A binder for this site on the trigger factor C-terminal domain-containing protein from the Parcubacteria group had to satisfy a chemically mixed surface. Tyrosine rings and aliphatic side chains, which suit nonpolar partners, lie among acidic and basic groups that are costly to bury without a counter-charge. All structures and binding effects described here were computed, and only experiments could confirm them.

Target sequence: MAEFKIEEPKFNPQQIEEISQRAQELIGNTVESPQKREVLKEVIREKIQTAYLPKVNPQQQEEEIPAKFSQIKNLPEEKKVDALVKIAIQDSIADAVKNAQKLGPYYIDALHDALVDEFLNILIQQKKI

Starting binder sequence: NRRIRRELRELFREALEQYQEFINDLRDIRFMFYAARKQEEDGDLDEEDKELHRKLIERLIRRFKENIQRQRRRINRFKKRLRKILEKARRQ

Co-folded model of the target and the binder:
């Protein structure tokens, strides 16, 4: 009960720092002012594809249902994307990708587009890009 | 001479970065085509999934065409700038 008296904005701070560091690596290698959106688009793409492709565990392909999937699967299309974005920001992009994989590749593509805008706004507000 | 060499190095560095972005974008499009094909091979899509699949394929094709056109414009700009730098060098 007392833990809910003071609510702070929910970003996964380790993930924000990872995204910021990777973006700075890409920006720091240019003499021109690169478009921040294009740099972030590449960083988000890397994280989504890493989470989508199974690395070395082909044996866990069966029915590991993500914890929040039952809350998402019956939502309308727009609400599914909103829920996936919320998971990505508050928990991790990997968790959002696990849910999107079970919904289908349309939602992987939709998730990438939405996350670029969301993380761009967050990073600008926090002066990390 | 030294200014010309610096301008050439910057031009080619920029072109290589643009080419890498082009290749990375194509790899992402290929990845999404692969994911869409796997969904189709699994078969038995309901009507909603069929419509979403169609929308995705149309979007990927449009994105591919746009990526090609953007790279063509970048190459044309590169050619024009290269000619100007080389013409400047010949006059000095």
């Amino acid at each position: 009960m007392a833990e809910f008296k003071i609510e702070e904005p929910k970003f996964n701070p380790q993930q924000i720092e990872e995204i910021s560091q990777r973006a700075q690596e890409l920006i720091g290698n240019t003499v021109e002012s690169p478009q921040k959106r294009e740099v972030l688009k590449e960083v988000i793409r890397e994280k989504i594809q890493t989470a989508y492709l199974p690395k070395v565990n082909p044996q866990q392909q069966e029915e590991e249902i993500p914890a929040k999937f039952s809350q998402i699967k019956n939502l309308p299309e727009e609400k599914k994307v909103d829920a996936l974005v919320k998971i990505a920001i508050q928990d991790s992009i990997a968790d959002a990708v696990k849910n999107a994989q079970k919904l289908g590749p349309y939602y992987i593509d939709a998730l990438h587009d939405a996350l670029v805008d969301e993380f761009l706004n967050i990073l600008i507000q926090q002066k990390k890009i | 001479n030294r200014r010309i060499r610096r301008e050439l190095r910057e031009l080619f560095r920029e072109a290589l970065e643009q080419y890498q972005e082009f290749i990375n974008d194509l790899r992402d499009i290929r990845f999404m085509f692969y994911a869409a094909r796997k969904q189709e091979e699994d078969g038995d899509l309901d009507e909603e999934d069929k419509e979403l699949h169609r929308k995705l394929i149309e979007r990927l094709i449009r994105r591919f065409k746009e990526n090609i056109q953007r790279q063509r414009r970048r190459i044309n700009r590169f050619k024009k700038r290269l000619r100007k730098i080389l013409e400047k060098a010949r006059r000095q």

The 92-residue minibinder met the target with two helices. Each round was compared with the parent, the best design up to that point, which was at first the starting sequence.

Round 1 combined M32F and L52I, and computed binding went down sharply. In the parent, M32 on helix 1 rested against target P105 and I108, and L52 on helix 2 against target Y106 and Y107. The variant could not be placed reliably on the target. Both edits kept nonpolar character, so a rigid ring or a branch near the backbone may have had the wrong shape.

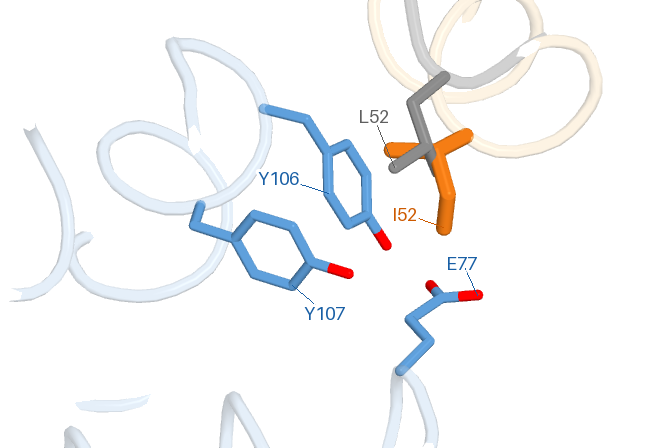
L52I beside target E77, Y106 and Y107, with the old side chain in gray, the new one in orange and the target's residues in blue. The close-ups each come from a single predicted structure, whose polar contacts are dashed; the text counts only contacts that most of the models share.

In round 2, N24D with R59Q was predicted to destabilize the complex severely. Binder N24, on helix 1, had only grazed target E42 and R45, while R59 on helix 2 had formed a salt bridge with target D109. No dependable pose emerged. Glutamine cannot replace that ion pair, and the new aspartate may have been repelled by target E42.

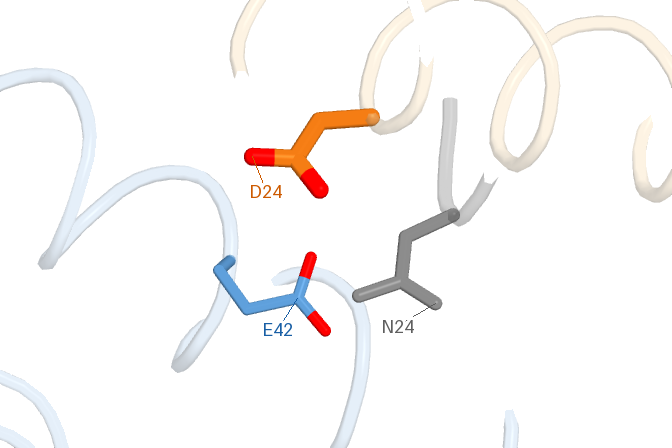
N24D beside target E42.

A35S, L56A and R63Y, in round 3, brought a large predicted loss. A35 on helix 1 had lightly touched target Y52 and P105. On helix 2, L56 had packed against target P105, Y106 and D109, and R63 had paired with target D109 and D113. The model found no convincing arrangement, plausibly because alanine left a gap and tyrosine supplied no positive charge.

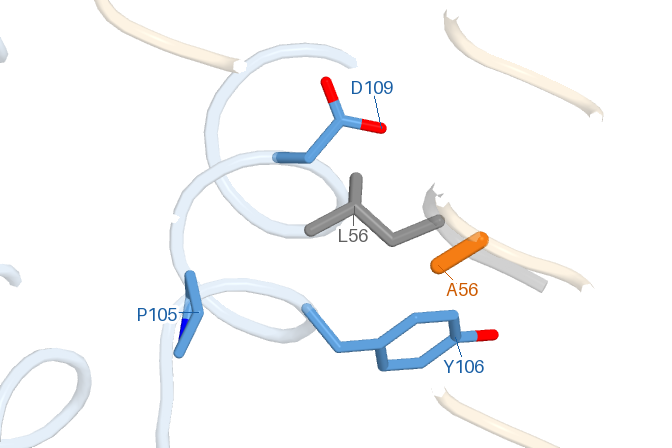
L56A, laid onto the parent's pose, with target P105, Y106 and D109.

Round 4 introduced F31M, Q39S, E48K and L56W, and the variant was much less likely to bind, by the model. On helix 1, F31 had lain against target Q49 and Y52, and Q39 against target P105. Binder E48 on helix 2 had just reached target K80 and Y107. The new pose was uncertain, but losing the ring at position 31 or crowding tryptophan into the space of L56 could each have contributed.

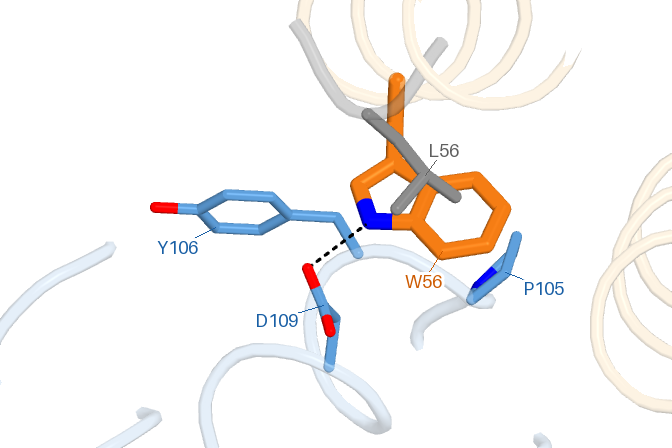
L56W with target P105, Y106 and D109.

With E14V and Q39Y in round 5, computed binding was essentially unchanged. Binder position 14, on helix 1, made no persistent contact in either form. Y39 extended the glutamine's contact with target P105 to G104, and binder A35 settled against target Y52. The extra packing brought no evident benefit, and the parent was kept.

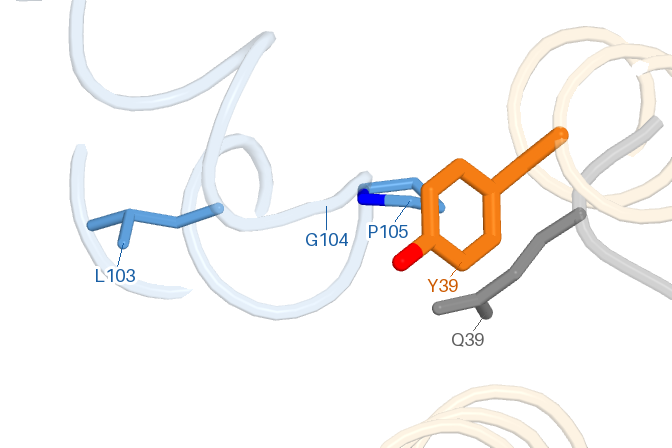
Q39Y with target L103, G104 and P105.

The round 6 pair, A35N and E48Q, was expected to hurt considerably. Both binder residues had made only glancing contacts, and the variant had no reliable pose. Asparagine is a poor helix former and would put a polar amide beside target Y52 and P105, but the slight original contacts did not explain so large an effect.

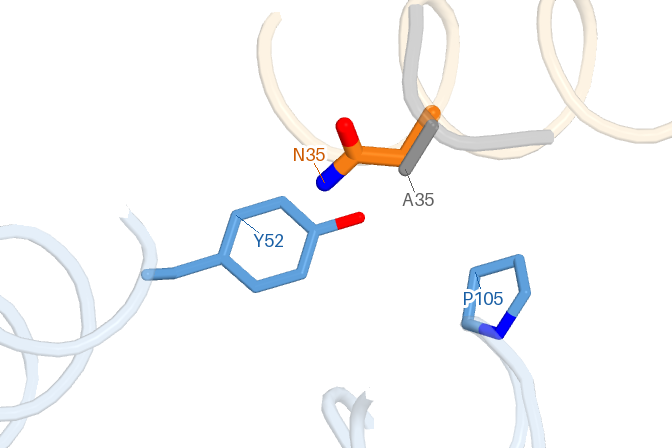
A35N with target Y52 and P105.

Computed binding fell steeply with R59P and R63K in round 7. The two arginines had engaged target D109, with R63 also reaching D113, and the variant's position was left unresolved. Lysine retains the charge, whereas proline removes it and disrupts backbone hydrogen bonding within a helix, making R59P the likelier cause.

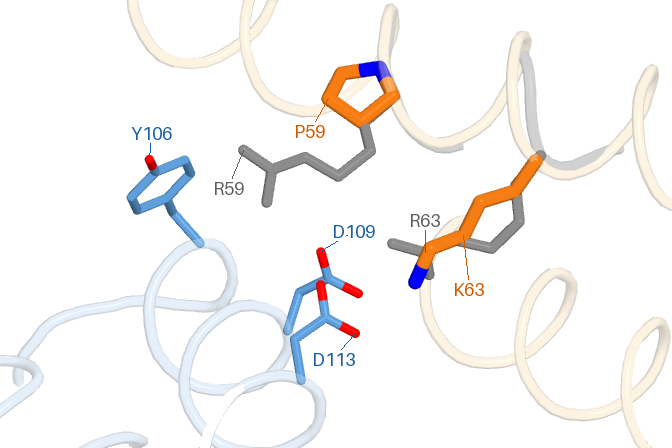
R59P and R63K, laid onto the parent's pose, with target Y106, D109 and D113.

Round 8 tested L52Y and R59L, a pair predicted to destabilize the complex strongly. No trustworthy pose was obtained. Tyrosine may have been too bulky for the place binder L52 occupied against target Y106 and Y107. Leucine at position 59 suits a helix but, like glutamine and proline, offers target D109 no counter-charge.

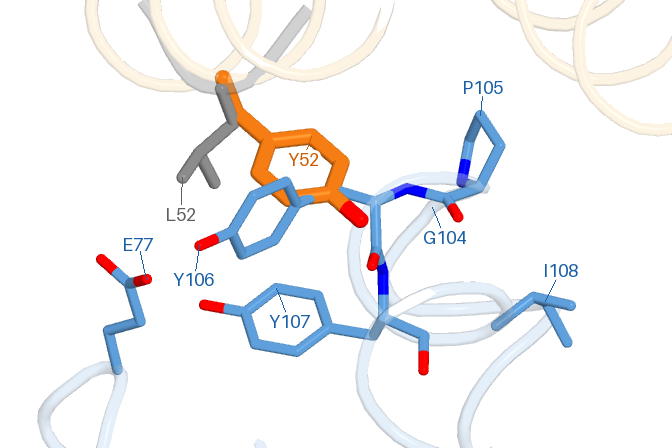
L52Y, laid onto the parent's pose, with target E77 and G104 through I108.

F31Y, E48Q, L52V and L56F made the round 9 design far less likely to bind, by the model. Its placement was unreliable. The edits added a hydroxyl to the ring facing target Q49 and Y52, neutralized a peripheral acid and reshaped both leucines lying on target Y106. The result again suggested that nonpolar character alone was insufficient there, although no edit was isolated.

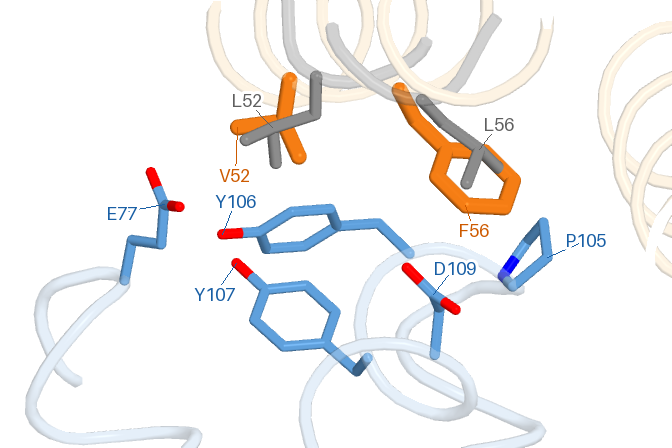
L56F and L52V with target E77, P105, Y106, Y107 and D109.

In round 10, R13M, D25A and L52F produced a large predicted loss. On helix 1, R13 had no lasting target contact, but D25 had formed a salt bridge with target R45. The variant did not settle into a credible pose. Alanine could not maintain that bridge, and phenylalanine may have fitted poorly against target Y106 and Y107.

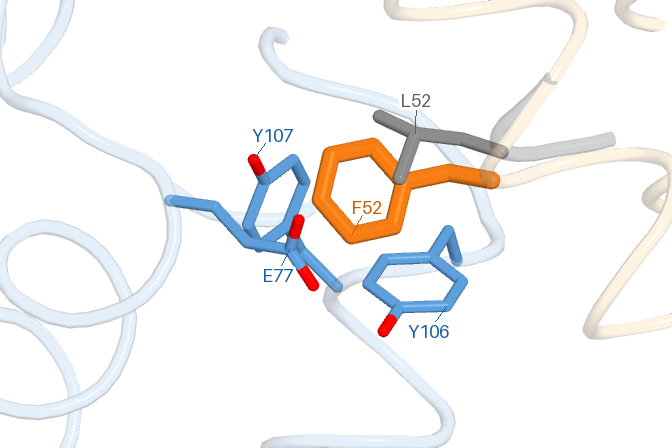
L52F, laid onto the parent's pose, with target E77, Y106 and Y107.

E14A and L56E followed in round 11, and computed binding dropped markedly. The binder could not be positioned with any certainty. Since its E14 had made no stable contact, L56E was the more probable cause, exchanging a leucine that fitted target P105 and Y106 for a carboxylate next to target D109.

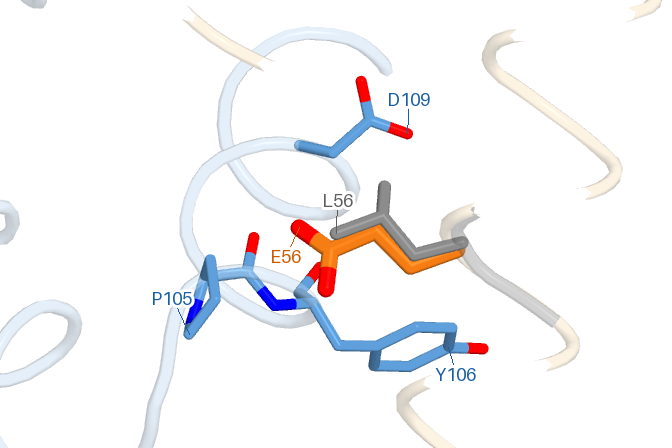
L56E, laid onto the parent's pose, with target P105, Y106 and D109.

Round 12 applied N24Q, F31E and A36S, which together were expected to hurt badly. Binder N24 and A36, both on helix 1, had been marginal contacts, the latter with target P105. No well-defined complex resulted. The most drastic change was F31E, which probably sacrificed the ring's packing on target Q49 and Y52.

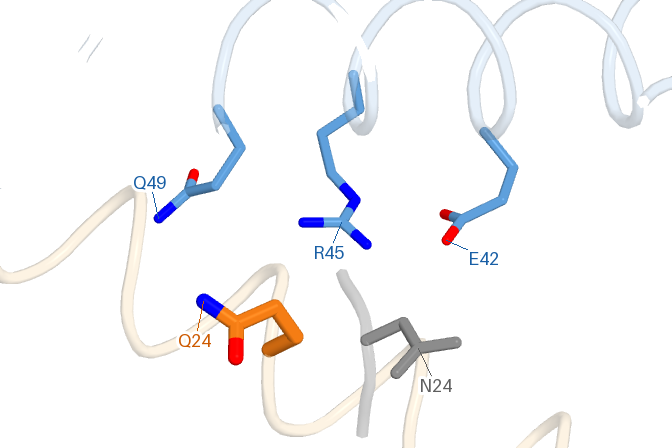
N24Q with target E42, R45 and Q49.

The round 13 edits, R13I, E14I, L52I and R63M, were predicted to destabilize the complex greatly. The pose was again indeterminate. Binder positions 13 and 14 had been largely clear of the target, so suspicion fell on the altered branching beside target Y106 and Y107 and on the removal of the charge facing target D109 and D113.

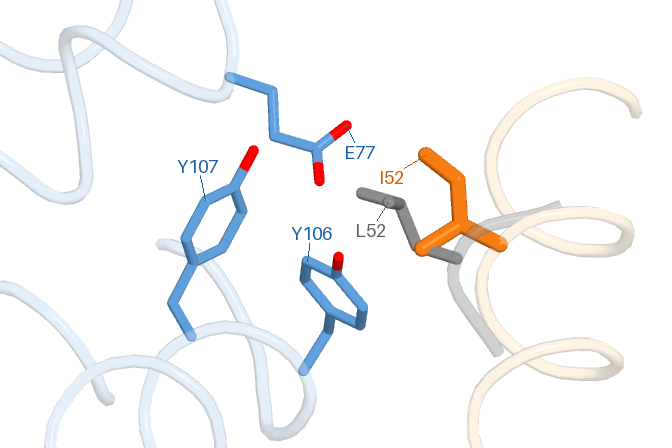
L52I, laid onto the parent's pose, with target E77, Y106 and Y107.

In round 14, E10Y and D28F gave a large predicted gain. Binder D28, on helix 1, had formed a salt bridge with target R45 and a hydrogen bond with Q49, but had also sat near the like charge of target E42. F28 gave up those polar interactions and packed against target R45, Q49 and H112. A ring can lie along such side chains without repelling a nearby acid, which may have outweighed the lost bridge. Y10, further up the sequence in the same helix, only brushed target E32 where the glutamate had made no regular contact. The contacts pointed to D28F, though it was not tested alone, and both edits entered the new parent.

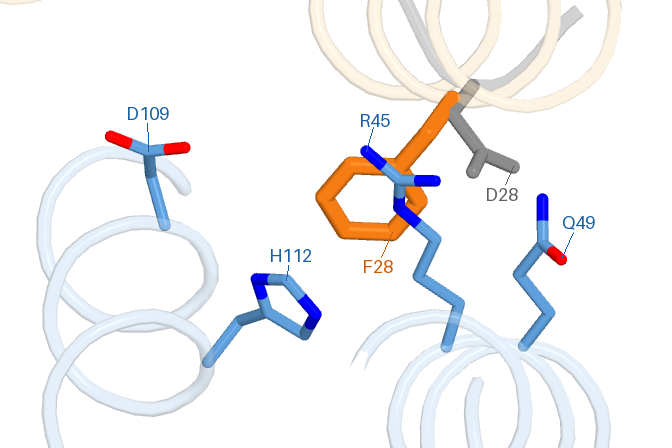
D28F with target R45, Q49, D109 and H112.

Round 15 added R13Q, F31W, D42E and N67V, and computed binding went down. Q13 lost the packing on target V31 that R13 made in this parent, and binder E42, on helix 1, lost the aspartate's salt bridge with target K55. W31 kept contact with target Y52 but exchanged Q49 for P54, while position 67 on helix 2 stayed clear of the target. Elsewhere, binder F28 left target H112 and binder D25 approached target E42. These changes apparently outweighed additions such as a bridge from binder R59 to target D113, and the edits were discarded.

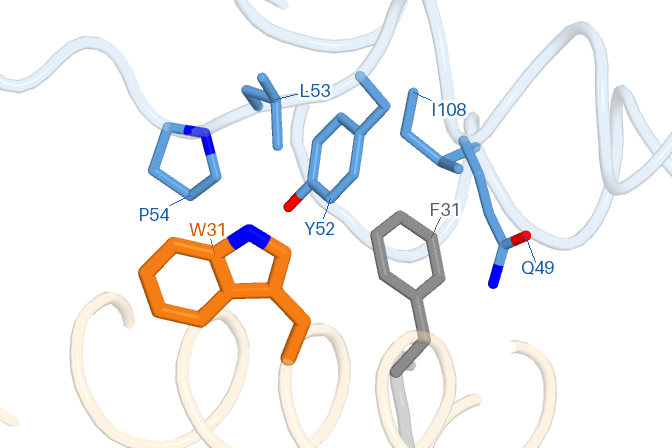
F31W with target Q49, Y52, L53, P54 and I108.

Q39Y, R63K and N76R, in round 16, were predicted to stabilize the complex. Y39 again covered target G104 as well as P105, K63 preserved the arginine's bridges to target D109 and D113, and position 76 on helix 2 remained out of contact. Binder R13 gained a bridge to target E32, which binder E14 no longer crowded with like charge. Binder Y34 also met target Y52, and R59 reached target D113. Better charge pairing may have helped, but no single edit could be credited. All three were carried forward.

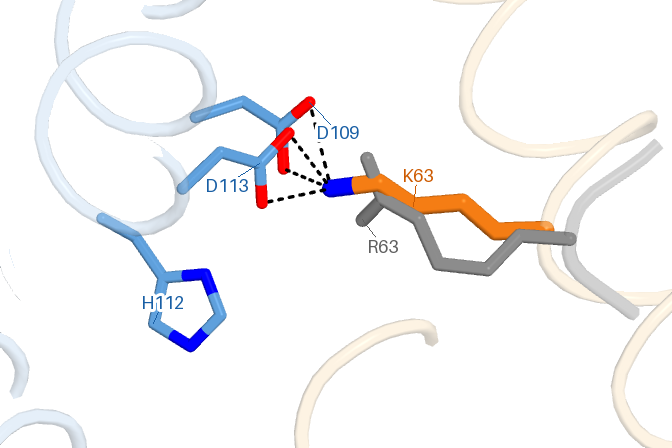
R63K with target D109, H112 and D113.

With E14V, F31W, A35L and E51R in round 17, the design was more likely to bind, by the model. V14 packed against target E32, which the glutamate had not steadily touched. W31 retained the phenylalanine's contacts with target Q49 and Y52 and added I48, while L35 took over the alanine's packing on Y52. On helix 2, previously unengaged position 51 now formed a salt bridge with target E77. Binder Y10 met target V31, and binder E17 packed on target T30 and hydrogen-bonded to the V31 backbone, although binder R13 lost its bridge to target E32. The different placement of W31 from round 15 suggested that its value depended on the accompanying residues. All four edits were retained.

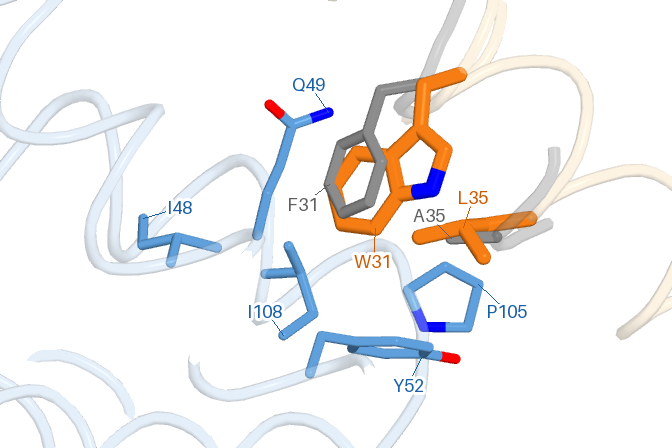
F31W and A35L with target I48, Q49, Y52, P105 and I108.

This design was the best overall, with a confidently modelled interface and a large predicted gain over the start. It carried E10Y, E14V, D28F, F31W, A35L, Q39Y, E51R, R63K and N76R.

Final binder sequence: NRRIRRELRYLFRVALEQYQEFINDLRFIRWMFYLARKYEEDGDLDEEDKRLHRKLIERLIRKFKENIQRQRRRIRRFKKRLRKILEKARRQ

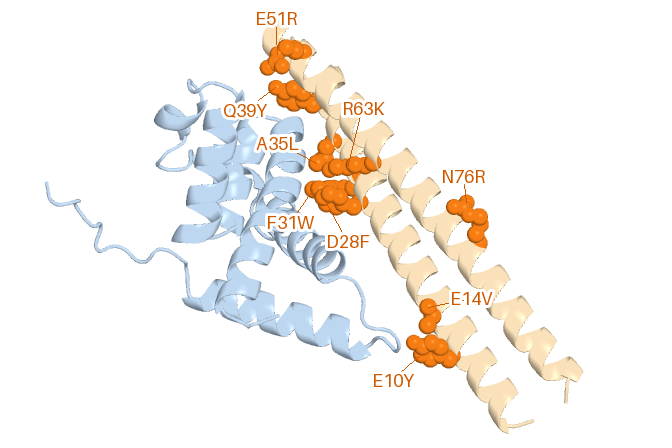
The whole final complex, with the target in pale blue, the binder in pale orange and side chains that differ from the start as orange spheres.

For this target, the predictions favored a nonpolar center bordered by complementary charges. On binder helix 1, that meant an aromatic ring at position 28 against target R45, Q49 and H112, phenylalanine or tryptophan at 31 against target Y52, and a nonpolar residue at 35. Binder M32 and Y39 covered the region around target P105, D25 paired with target K41 and R45, and positions 10, 13, 14 and 17 engaged the target's T30–E32 loop. On helix 2, the predictions favored leucines at 52 and 56 against target P105–Y107, basic residues at 51 and 55 for target E77, and arginine at 59 with arginine or lysine at 63 for target D109 and D113.

They disfavored designs that replaced either leucine, removed the charge at binder position 59 or 63, put proline in helix 2, or introduced small polar residues at 35 or an acid at 31 or 56. Because every round combined edits, these preferences remained inferences from groups of changes.